Replacements in an antibody Fv modelled against a Listeria weihenstephanensis cytoplasmic protein

Target, a cytoplasmic protein from Listeria weihenstephanensis: MKMIDDYCIGNKLLLATSKRCGCFHCLQIFDPREITMWLDAEDTAICPFCSIDAVLPELDELPISVDFLTELHQEWFE

Starting Fv, with each chain numbered sequentially: VH: EVQLVQSGPELKKPGASVKVSCKASGYTFTYYYINWVRQAPGQGLEWMGWISAYTGKPTYADDFKGRFVFSLDTSVSTAYLQISSLKAEDTAVYYCERTLLGNNWGQGTLVTVSS VL: DIQVTQSPSSLSASVGDRVTITCITSTDIDTSLNWYQQKPGKVPKLLISGSSRLRPGVPSRFSGSGSGTDFTLTISSLQPEDVATYYCLQSDGDSFTFGQGTKVEIK

Predicted starting complex, target first:
Amino acid sequence: MKMIDDYCIGNKLLLATSKRCGCFHCLQIFDPREITMWLDAEDTAICPFCSIDAVLPELDELPISVDFLTELHQEWFE
Amino acid sequence: EVQLVQSGPELKKPGASVKVSCKASGYTFTYYYINWVRQAPGQGLEWMGWISAYTGKPTYADDFKGRFVFSLDTSVSTAYLQISSLKAEDTAVYYCERTLLGNNWGQGTLVTVSS
Amino acid sequence: DIQVTQSPSSLSASVGDRVTITCITSTDIDTSLNWYQQKPGKVPKLLISGSSRLRPGVPSRFSGSGSGTDFTLTISSLQPEDVATYYCLQSDGDSFTFGQGTKVEIK
Repeated sequence: MKMIDDYCIGNKLLLATSKRCGCFHCLQIFDPREITMWLDAEDTAICPFCSIDAVLPELDELPISVDFLTELHQEWFE
Repeated sequence: EVQLVQSGPELKKPGASVKVSCKASGYTFTYYYINWVRQAPGQGLEWMGWISAYTGKPTYADDFKGRFVFSLDTSVSTAYLQISSLKAEDTAVYYCERTLLGNNWGQGTLVTVSS
Repeated sequence: DIQVTQSPSSLSASVGDRVTITCITSTDIDTSLNWYQQKPGKVPKLLISGSSRLRPGVPSRFSGSGSGTDFTLTISSLQPEDVATYYCLQSDGDSFTFGQGTKVEIK
């Protein structure tokens, strides 16, 4: 039903209300206020560490941890 | 390979209970939600709700708040749907589906409620 | 719960025809709408997520569009293997709703 790209594409509003986020490409966990670059057409966050649009807000359905991001990375990118 | 394997078909009488299982493999069960979806014969899909395999917290669609209970056994990577006080209108195929990481549906479980 | 009205409930078209299916939601859901295909006797298959994102392995004749409350699935050139029932799903927030479905048949 929900797909991971529902959370990492067009996510500016979700990230504005989250206190934590994580990149499932480079596995960094950080404060959404560190995001300085966005894809203008979709309001999509660009990771400030690896420059990939793979930033996920922390939500109940997205319990951000290194282990969780690692499994998403393996399934999505590998 | 990610798989969701559901328990076999059930034939029940009105007033009985049923418990459908959905066994997951090929991924870390506790990282994701499991959706439950109903389809009565010849009818459309109905979202029943979902359950976090991380917290065990269920959320039910309005029409499924009552006789329908989602549960888990994380030691065997299995989600359960229990339906109590079965009615003829509960006759349907029941599907489980993993959220986030693709199109991963169980094969469906036919529950038939007949006098 | 958000209401979803899908139309038409069924249609019959010739091979090669353009087919259009519509979903209208009771509230603005931005782009949180999926399209599923279910062939007879099969489990549902996700075709499109996020209103317009075509899933890997789905033929390019399928496309989706819309935001807010009005959404469309288009099959640009209907093929015999596209005989199925199609469903939209609104997935805004934590409570989801399927449309009633559209049965697509070949004339």

All structures and binding changes described here were computational predictions, not experimental observations.

1. Heavy Y27I/L100M replaced a CDR-H1 tyrosine that grazed target E71 and a CDR-H3 leucine that lay against target I4, Y7, L62 and F68, hydrogen-bonding backbone to backbone with I4. The pair was predicted to be severely damaging, and the starting Fv remained the working design. The complex could not be modelled reliably, so contacts offered no explanation.

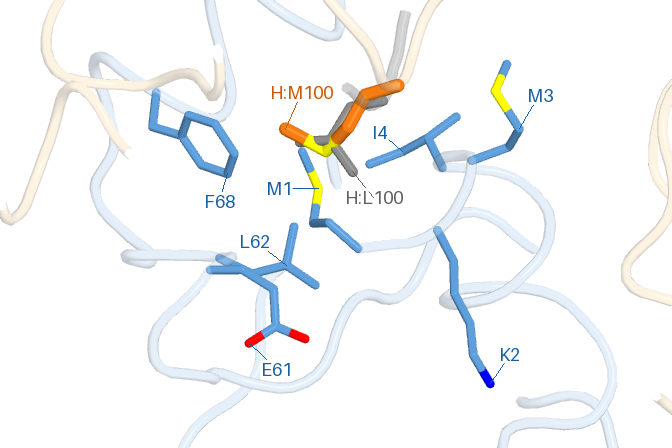
Heavy L100M near target I4, L62 and F68, with the old side chain gray, the new one orange and target residues blue. Throughout, dashed lines are the polar contacts of just the one model drawn; only those that persist from model to model count as bonds in the text.

2. Heavy Y27F/Y33I altered CDR-H1, where Y27 brushed target E71 and Y33 rested on target E61. The replacements were predicted to be tolerated, without a gain, and were not retained. Both new residues kept these contacts, and heavy T99 reached target K2 and M3. Neither tyrosine hydroxyl appeared essential.

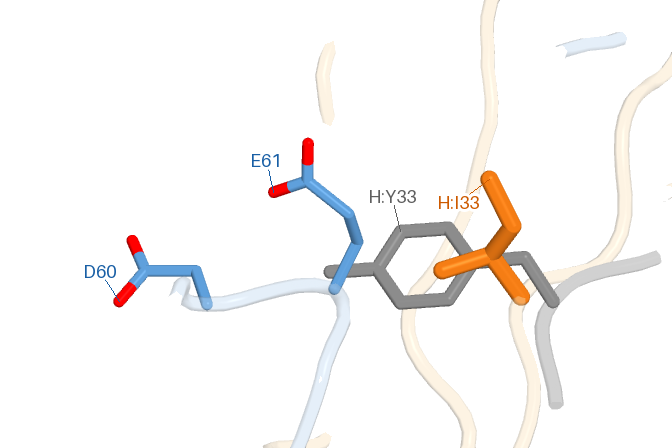
Heavy Y33I beside target D60 and E61.

3. In heavy Y54K/L101S, the outgoing CDR-H2 tyrosine had skimmed target P63, and the CDR-H3 leucine had packed against target L72, E75 and W76. The modelled interface improved, and this became the working design. K54 still skimmed P63, S101 lightly met target K2, M3, E75 and W76, and heavy L100 left target F68. Serine may have relieved crowding, or lysine may have suited the acidic target, but neither was tested alone.

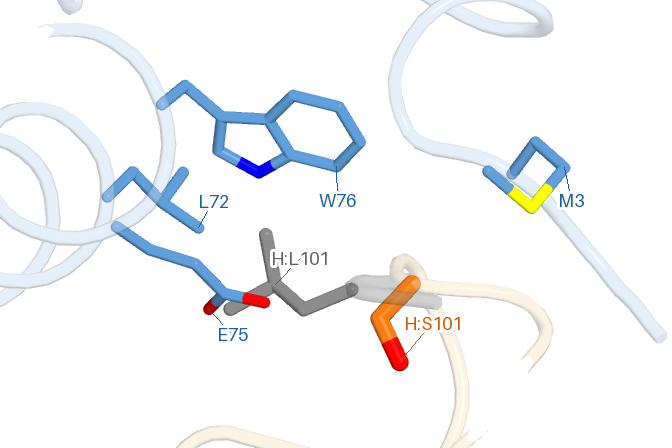
Heavy L101S among target M3, L72, E75 and W76.

4. Heavy R98Y was combined with light L89E. The CDR-H3 arginine had formed a salt bridge with target E75, and the CDR-L3 leucine had contacted target M1. This design was predicted to bind worse and was dropped. Y98 hardly reached E75. Although E89 hydrogen-bonded to the M1 backbone, heavy E97 lost its own bond there. Losing the salt bridge and crowding acidic groups around M1 were both plausible costs.

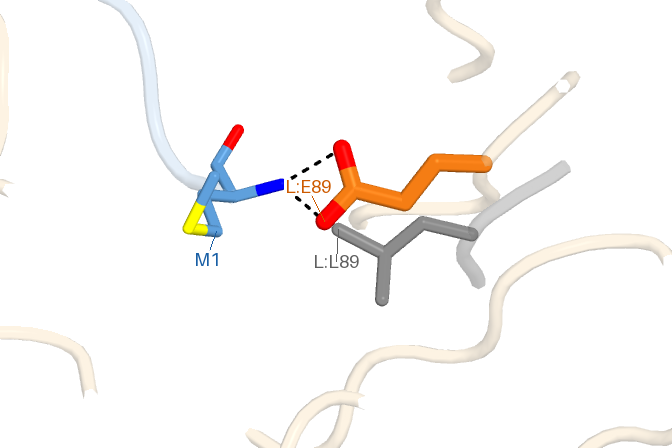
Light L89E beside target M1.

5. Heavy S101R accompanied light R53S. The serine had lightly touched target K2, M3, E75 and W76, while the CDR-L2 arginine had paired with target D5 and D6 and leaned on I9. The result was a far poorer predicted binder and was discarded. No dependable pose emerged, leaving added bulk at heavy 101 and lost charge pairing as conjectures.

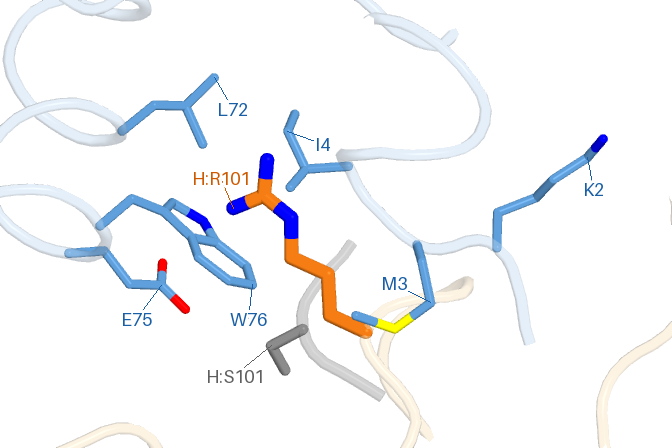
Heavy S101R, overlaid on the earlier pose, near target M3, L72, E75 and W76.

6. Heavy Y32A/L100I changed a CDR-H1 tyrosine that hydrogen-bonded to target E71 and covered L72, and the leucine that contacted target I4, Y7 and L62 while backbone-bonded to K2 and I4. The modelled interface deteriorated sharply, and the working design stood. The pose was too uncertain to interpret, though removing a ring or branching the side chain nearer the backbone could each have disturbed packing.

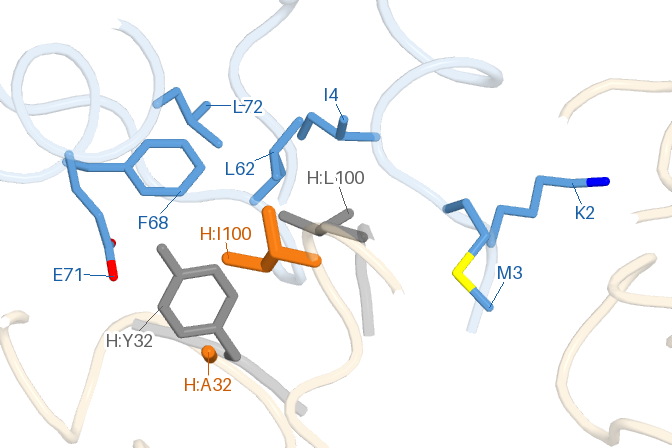
Heavy Y32A/L100I near target I4, L62, F68, E71 and L72.

7. Heavy Y32F/Y33F removed the hydroxyls from Y32, which bonded to target E71 and lay on L72, and Y33, which lay on target D60 and E61. The pair was predicted to be advantageous and entered the working design. Both rings kept their packing, although the bond to E71 disappeared. Heavy W50, K54 and L100 gained packing on target E61, P63 and W76, respectively. The less polar rings may together have allowed a closer fit.

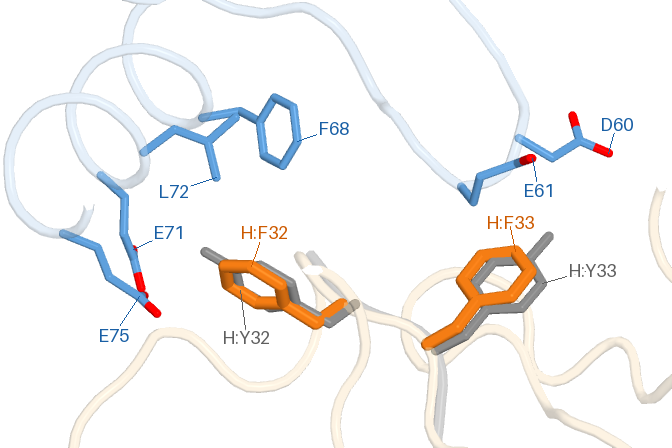
Heavy Y32F/Y33F facing target D60, E61, E71 and L72.

8. Heavy L100Y/S101Y enlarged adjacent CDR-H3 residues. The leucine had nestled against target I4, Y7, L62 and W76, and the serine against W76. The modelled interaction became much weaker, and the pair was rejected. Y100 nevertheless kept the backbone bonds to target K2 and I4 and added a bond to the E61 backbone, while Y101 contacted target E75 and W76. These contacts did not explain the decline; the rings may have been too bulky.

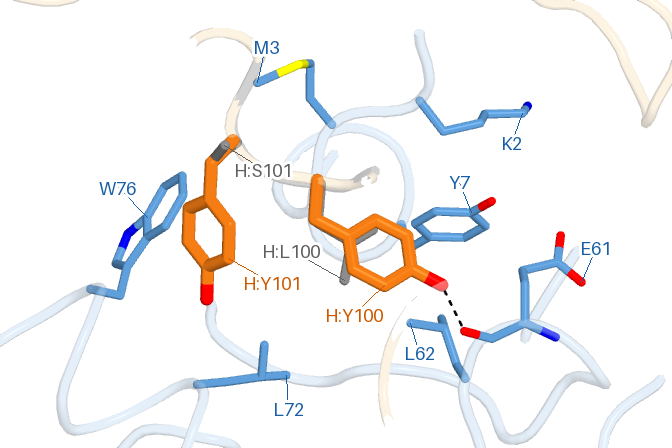
Heavy L100Y/S101Y among target K2, Y7, E61, L62 and W76.

9. Heavy Y27E/Y31F replaced CDR-H1 tyrosines, the first in marginal contact with target E71 and the second spread over target D67, F68 and E71. This Fv was predicted to bind far worse and was set aside. E27 made no lasting contact, F31 only grazed target E61 and P63, and heavy T28 lost its backbone bond to E71. The loop seemed displaced, perhaps by losing the ring at 27 or the hydroxyl at 31.

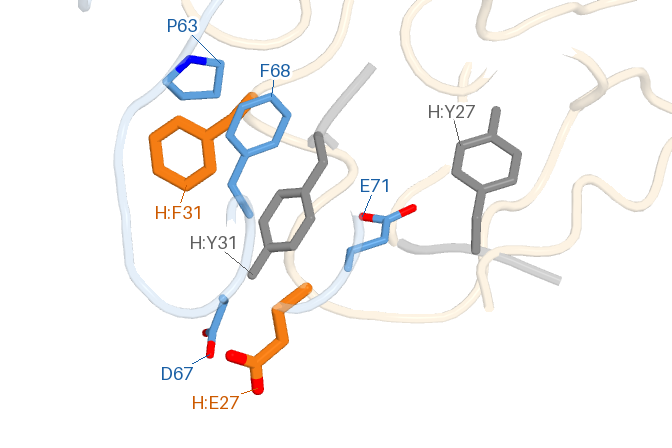
Heavy Y27E/Y31F near target P63, D67, F68 and E71.

10. Heavy R98I/L100H exchanged the arginine paired with target E75 and the leucine seated against target I4, Y7, L62 and W76. The modelled interface deteriorated greatly, so neither was kept. I98 merely brushed target M1, and H100 hydrogen-bonded to E75, giving up the leucine's packing and backbone bonds. New polar contacts apparently could not make up for the lost salt bridge and hydrophobic anchor.

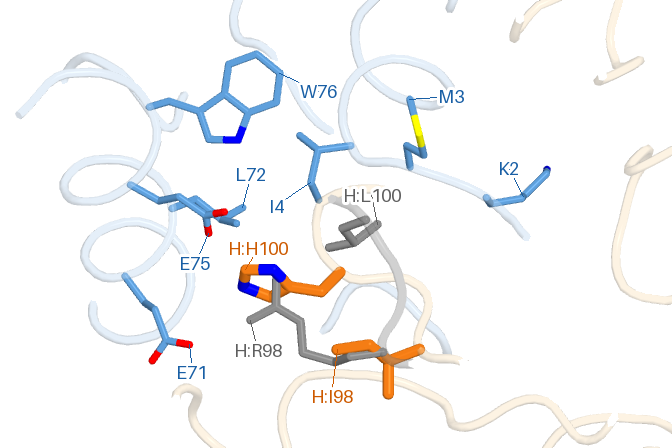
Heavy R98I/L100H near target K2, I4, E75 and W76.

11. Heavy Y27N was paired with light S49Y. The tyrosine had just reached target E71, and the framework serine had sat against target M3. The combination was predicted to be strongly damaging and was abandoned. The pose shifted, with N27 bonding to target D67 and Y49 meeting target D5, I9 and W76, while heavy T28 and Y31 lost contacts with E71. Either the added bulk or the missing CDR-H1 ring could have caused the movement.

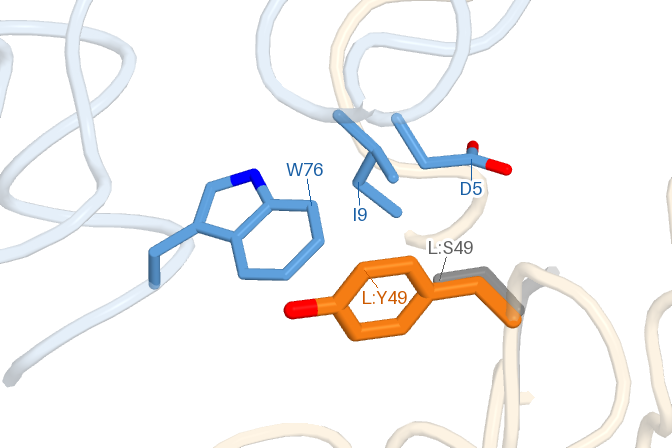
Light S49Y near target D5, I9 and W76, with the earlier binder overlaid on the new pose.

12. Heavy Y27A/N104K involved peripheral residues, Y27 grazing target E71 and N104 of CDR-H3 grazing target E75. A much poorer predicted binder resulted, leaving the working design unchanged. A27 still brushed E71 and K104 found no stable partner, but heavy T28 lost its hydrogen bonds to E71. Since only phenylalanine had been tolerated at 27, a ring there may have supported the loop, although every test included another replacement.

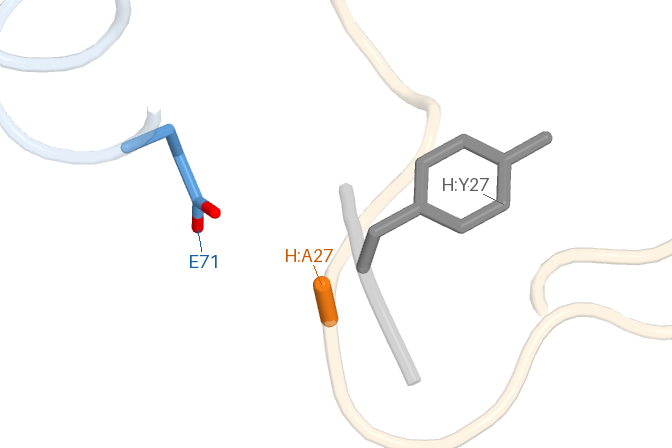
Heavy Y27A beside target E71.

13. Heavy T28K/Y31S replaced the CDR-H1 threonine that bonded to target E71 through backbone and side chain, and the tyrosine covering target D67, F68 and E71. The modelled interaction weakened markedly, and the pair was not adopted. K28 formed a salt bridge with D67, while S31 retained only F68. The new ion pair probably did not compensate for the lost hydrogen bonds and aromatic surface.

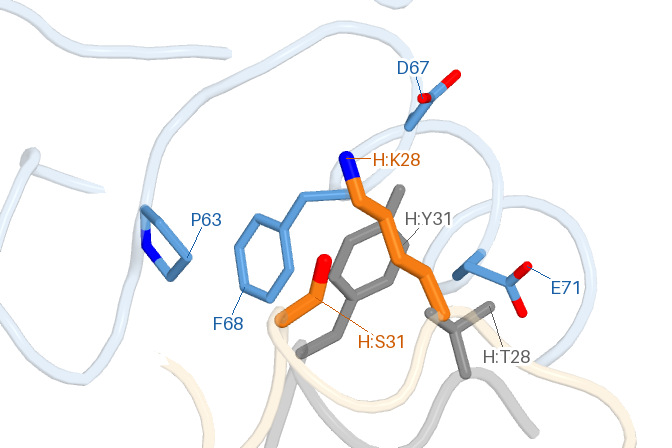
Heavy T28K/Y31S near target D67, F68 and E71.

14. Light R53I/R55Q removed CDR-L2 arginines that both formed salt bridges with target D5, with R53 also engaging target D6 and I9. The design was predicted to bind much worse and was dropped. I53 rested on D5, and Q55 scarcely met target M3. Neutral side chains left the aspartates without these charged partners, the likeliest reason for the decline.

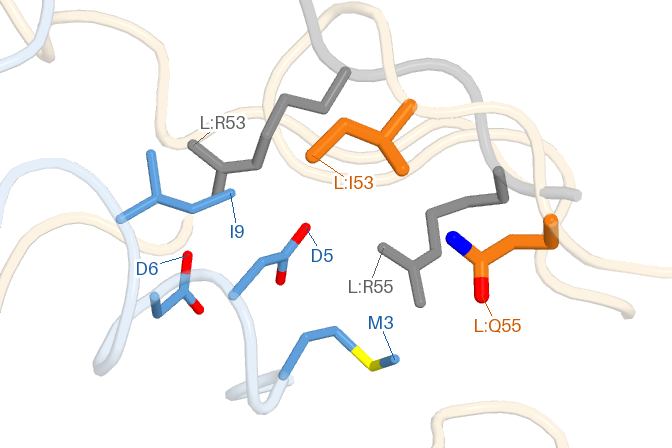
Light R53I/R55Q near target M3, D5, D6 and I9.

15. Heavy R98K came with light N34W. The arginine had paired with target E75, and the CDR-L1 asparagine had hydrogen-bonded to the target M1 backbone. The modelled interface deteriorated substantially, and the working design was kept. K98 preserved the salt bridge, whereas W34 lay against target M3 and D5, and both it and heavy E97 lacked the bond to M1. This suggested that tryptophan disrupted the site holding M1, though a cost from lysine could not be excluded.

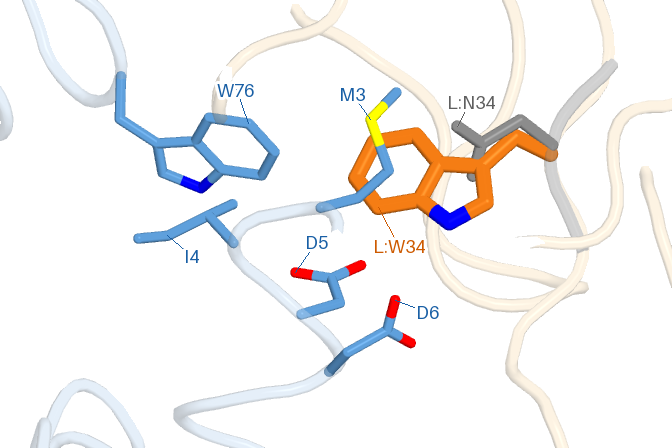
Light N34W near target M3, D5 and W76, with the earlier binder overlaid on the new pose.

16. Heavy S101T was combined with light S51A. The heavy-chain serine had contacted target W76, while the CDR-L2 serine had no persistent target contact. This was a far poorer predicted binder and was not carried forward. T101 kept W76 and bonded to target E75, and A51 remained out of contact. Heavy L100 moved from W76 to target F68, and heavy K54 lost its packing on target P63. Even an extra methyl group may have unsettled CDR-H3, but the contacts gave no clear cause.

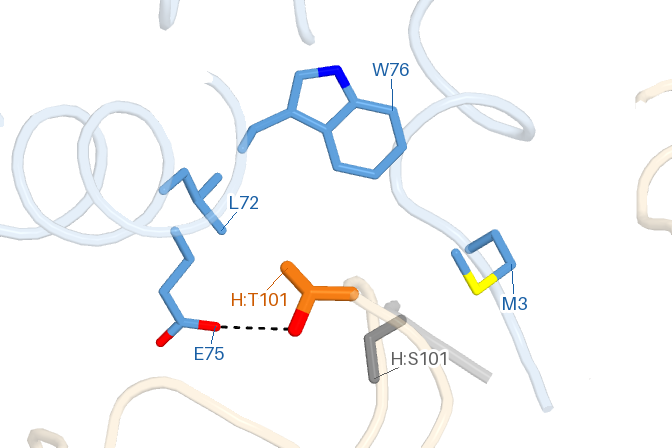
Heavy S101T among target M3, L72, E75 and W76.

The best Fv was design 7, which carried heavy Y32F/Y33F/Y54K/L101S and was predicted to bind far better than the starting Fv, with a confidently modelled interface.

Final sequence: VH: EVQLVQSGPELKKPGASVKVSCKASGYTFTYFFINWVRQAPGQGLEWMGWISAKTGKPTYADDFKGRFVFSLDTSVSTAYLQISSLKAEDTAVYYCERTLSGNNWGQGTLVTVSS VL: DIQVTQSPSSLSASVGDRVTITCITSTDIDTSLNWYQQKPGKVPKLLISGSSRLRPGVPSRFSGSGSGTDFTLTISSLQPEDVATYYCLQSDGDSFTFGQGTKVEIK

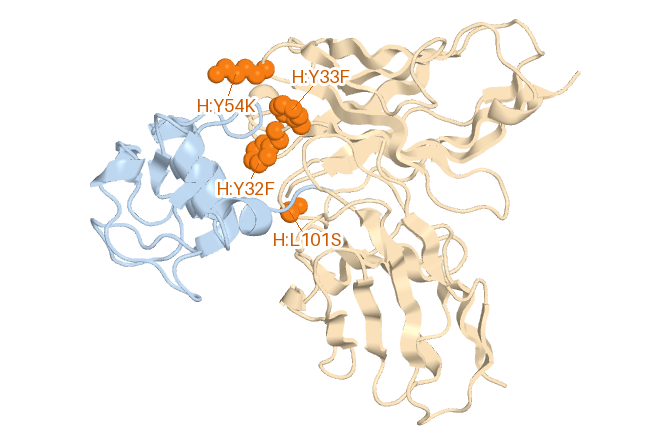
The final complex, with the target pale blue, the binder pale orange and side chains differing from the start as orange spheres.

Because replacements came in pairs, the preferences at single positions remained inferences. The predictions favored leucine at heavy 100, backbone-bonded to target K2 and I4 and packed against I4, Y7, L62 and W76, with a small serine beside it at heavy 101. Target M1 was enclosed by both chains, with heavy E97 and light N34 bonding to its backbone and light L89, F96 and F98 providing hydrophobic contact. The target's acidic patches favored arginines, at heavy 98 for E75 and at light 53 and 55 for D5 and D6.

In CDR-H1, the predictions favored heavy T28 bonding to target E71, heavy Y31 over target D67, F68 and E71, and an aromatic residue at heavy 27. Phenylalanines suited heavy 32 and 33, facing target L72 and D60/E61, respectively, and lysine was accommodated at heavy 54 beside target P63. The predictions argued against replacing heavy L100, enlarging heavy S101, removing the arginines or adding bulk near the target's N-terminus, even when a replacement offered a new hydrogen bond.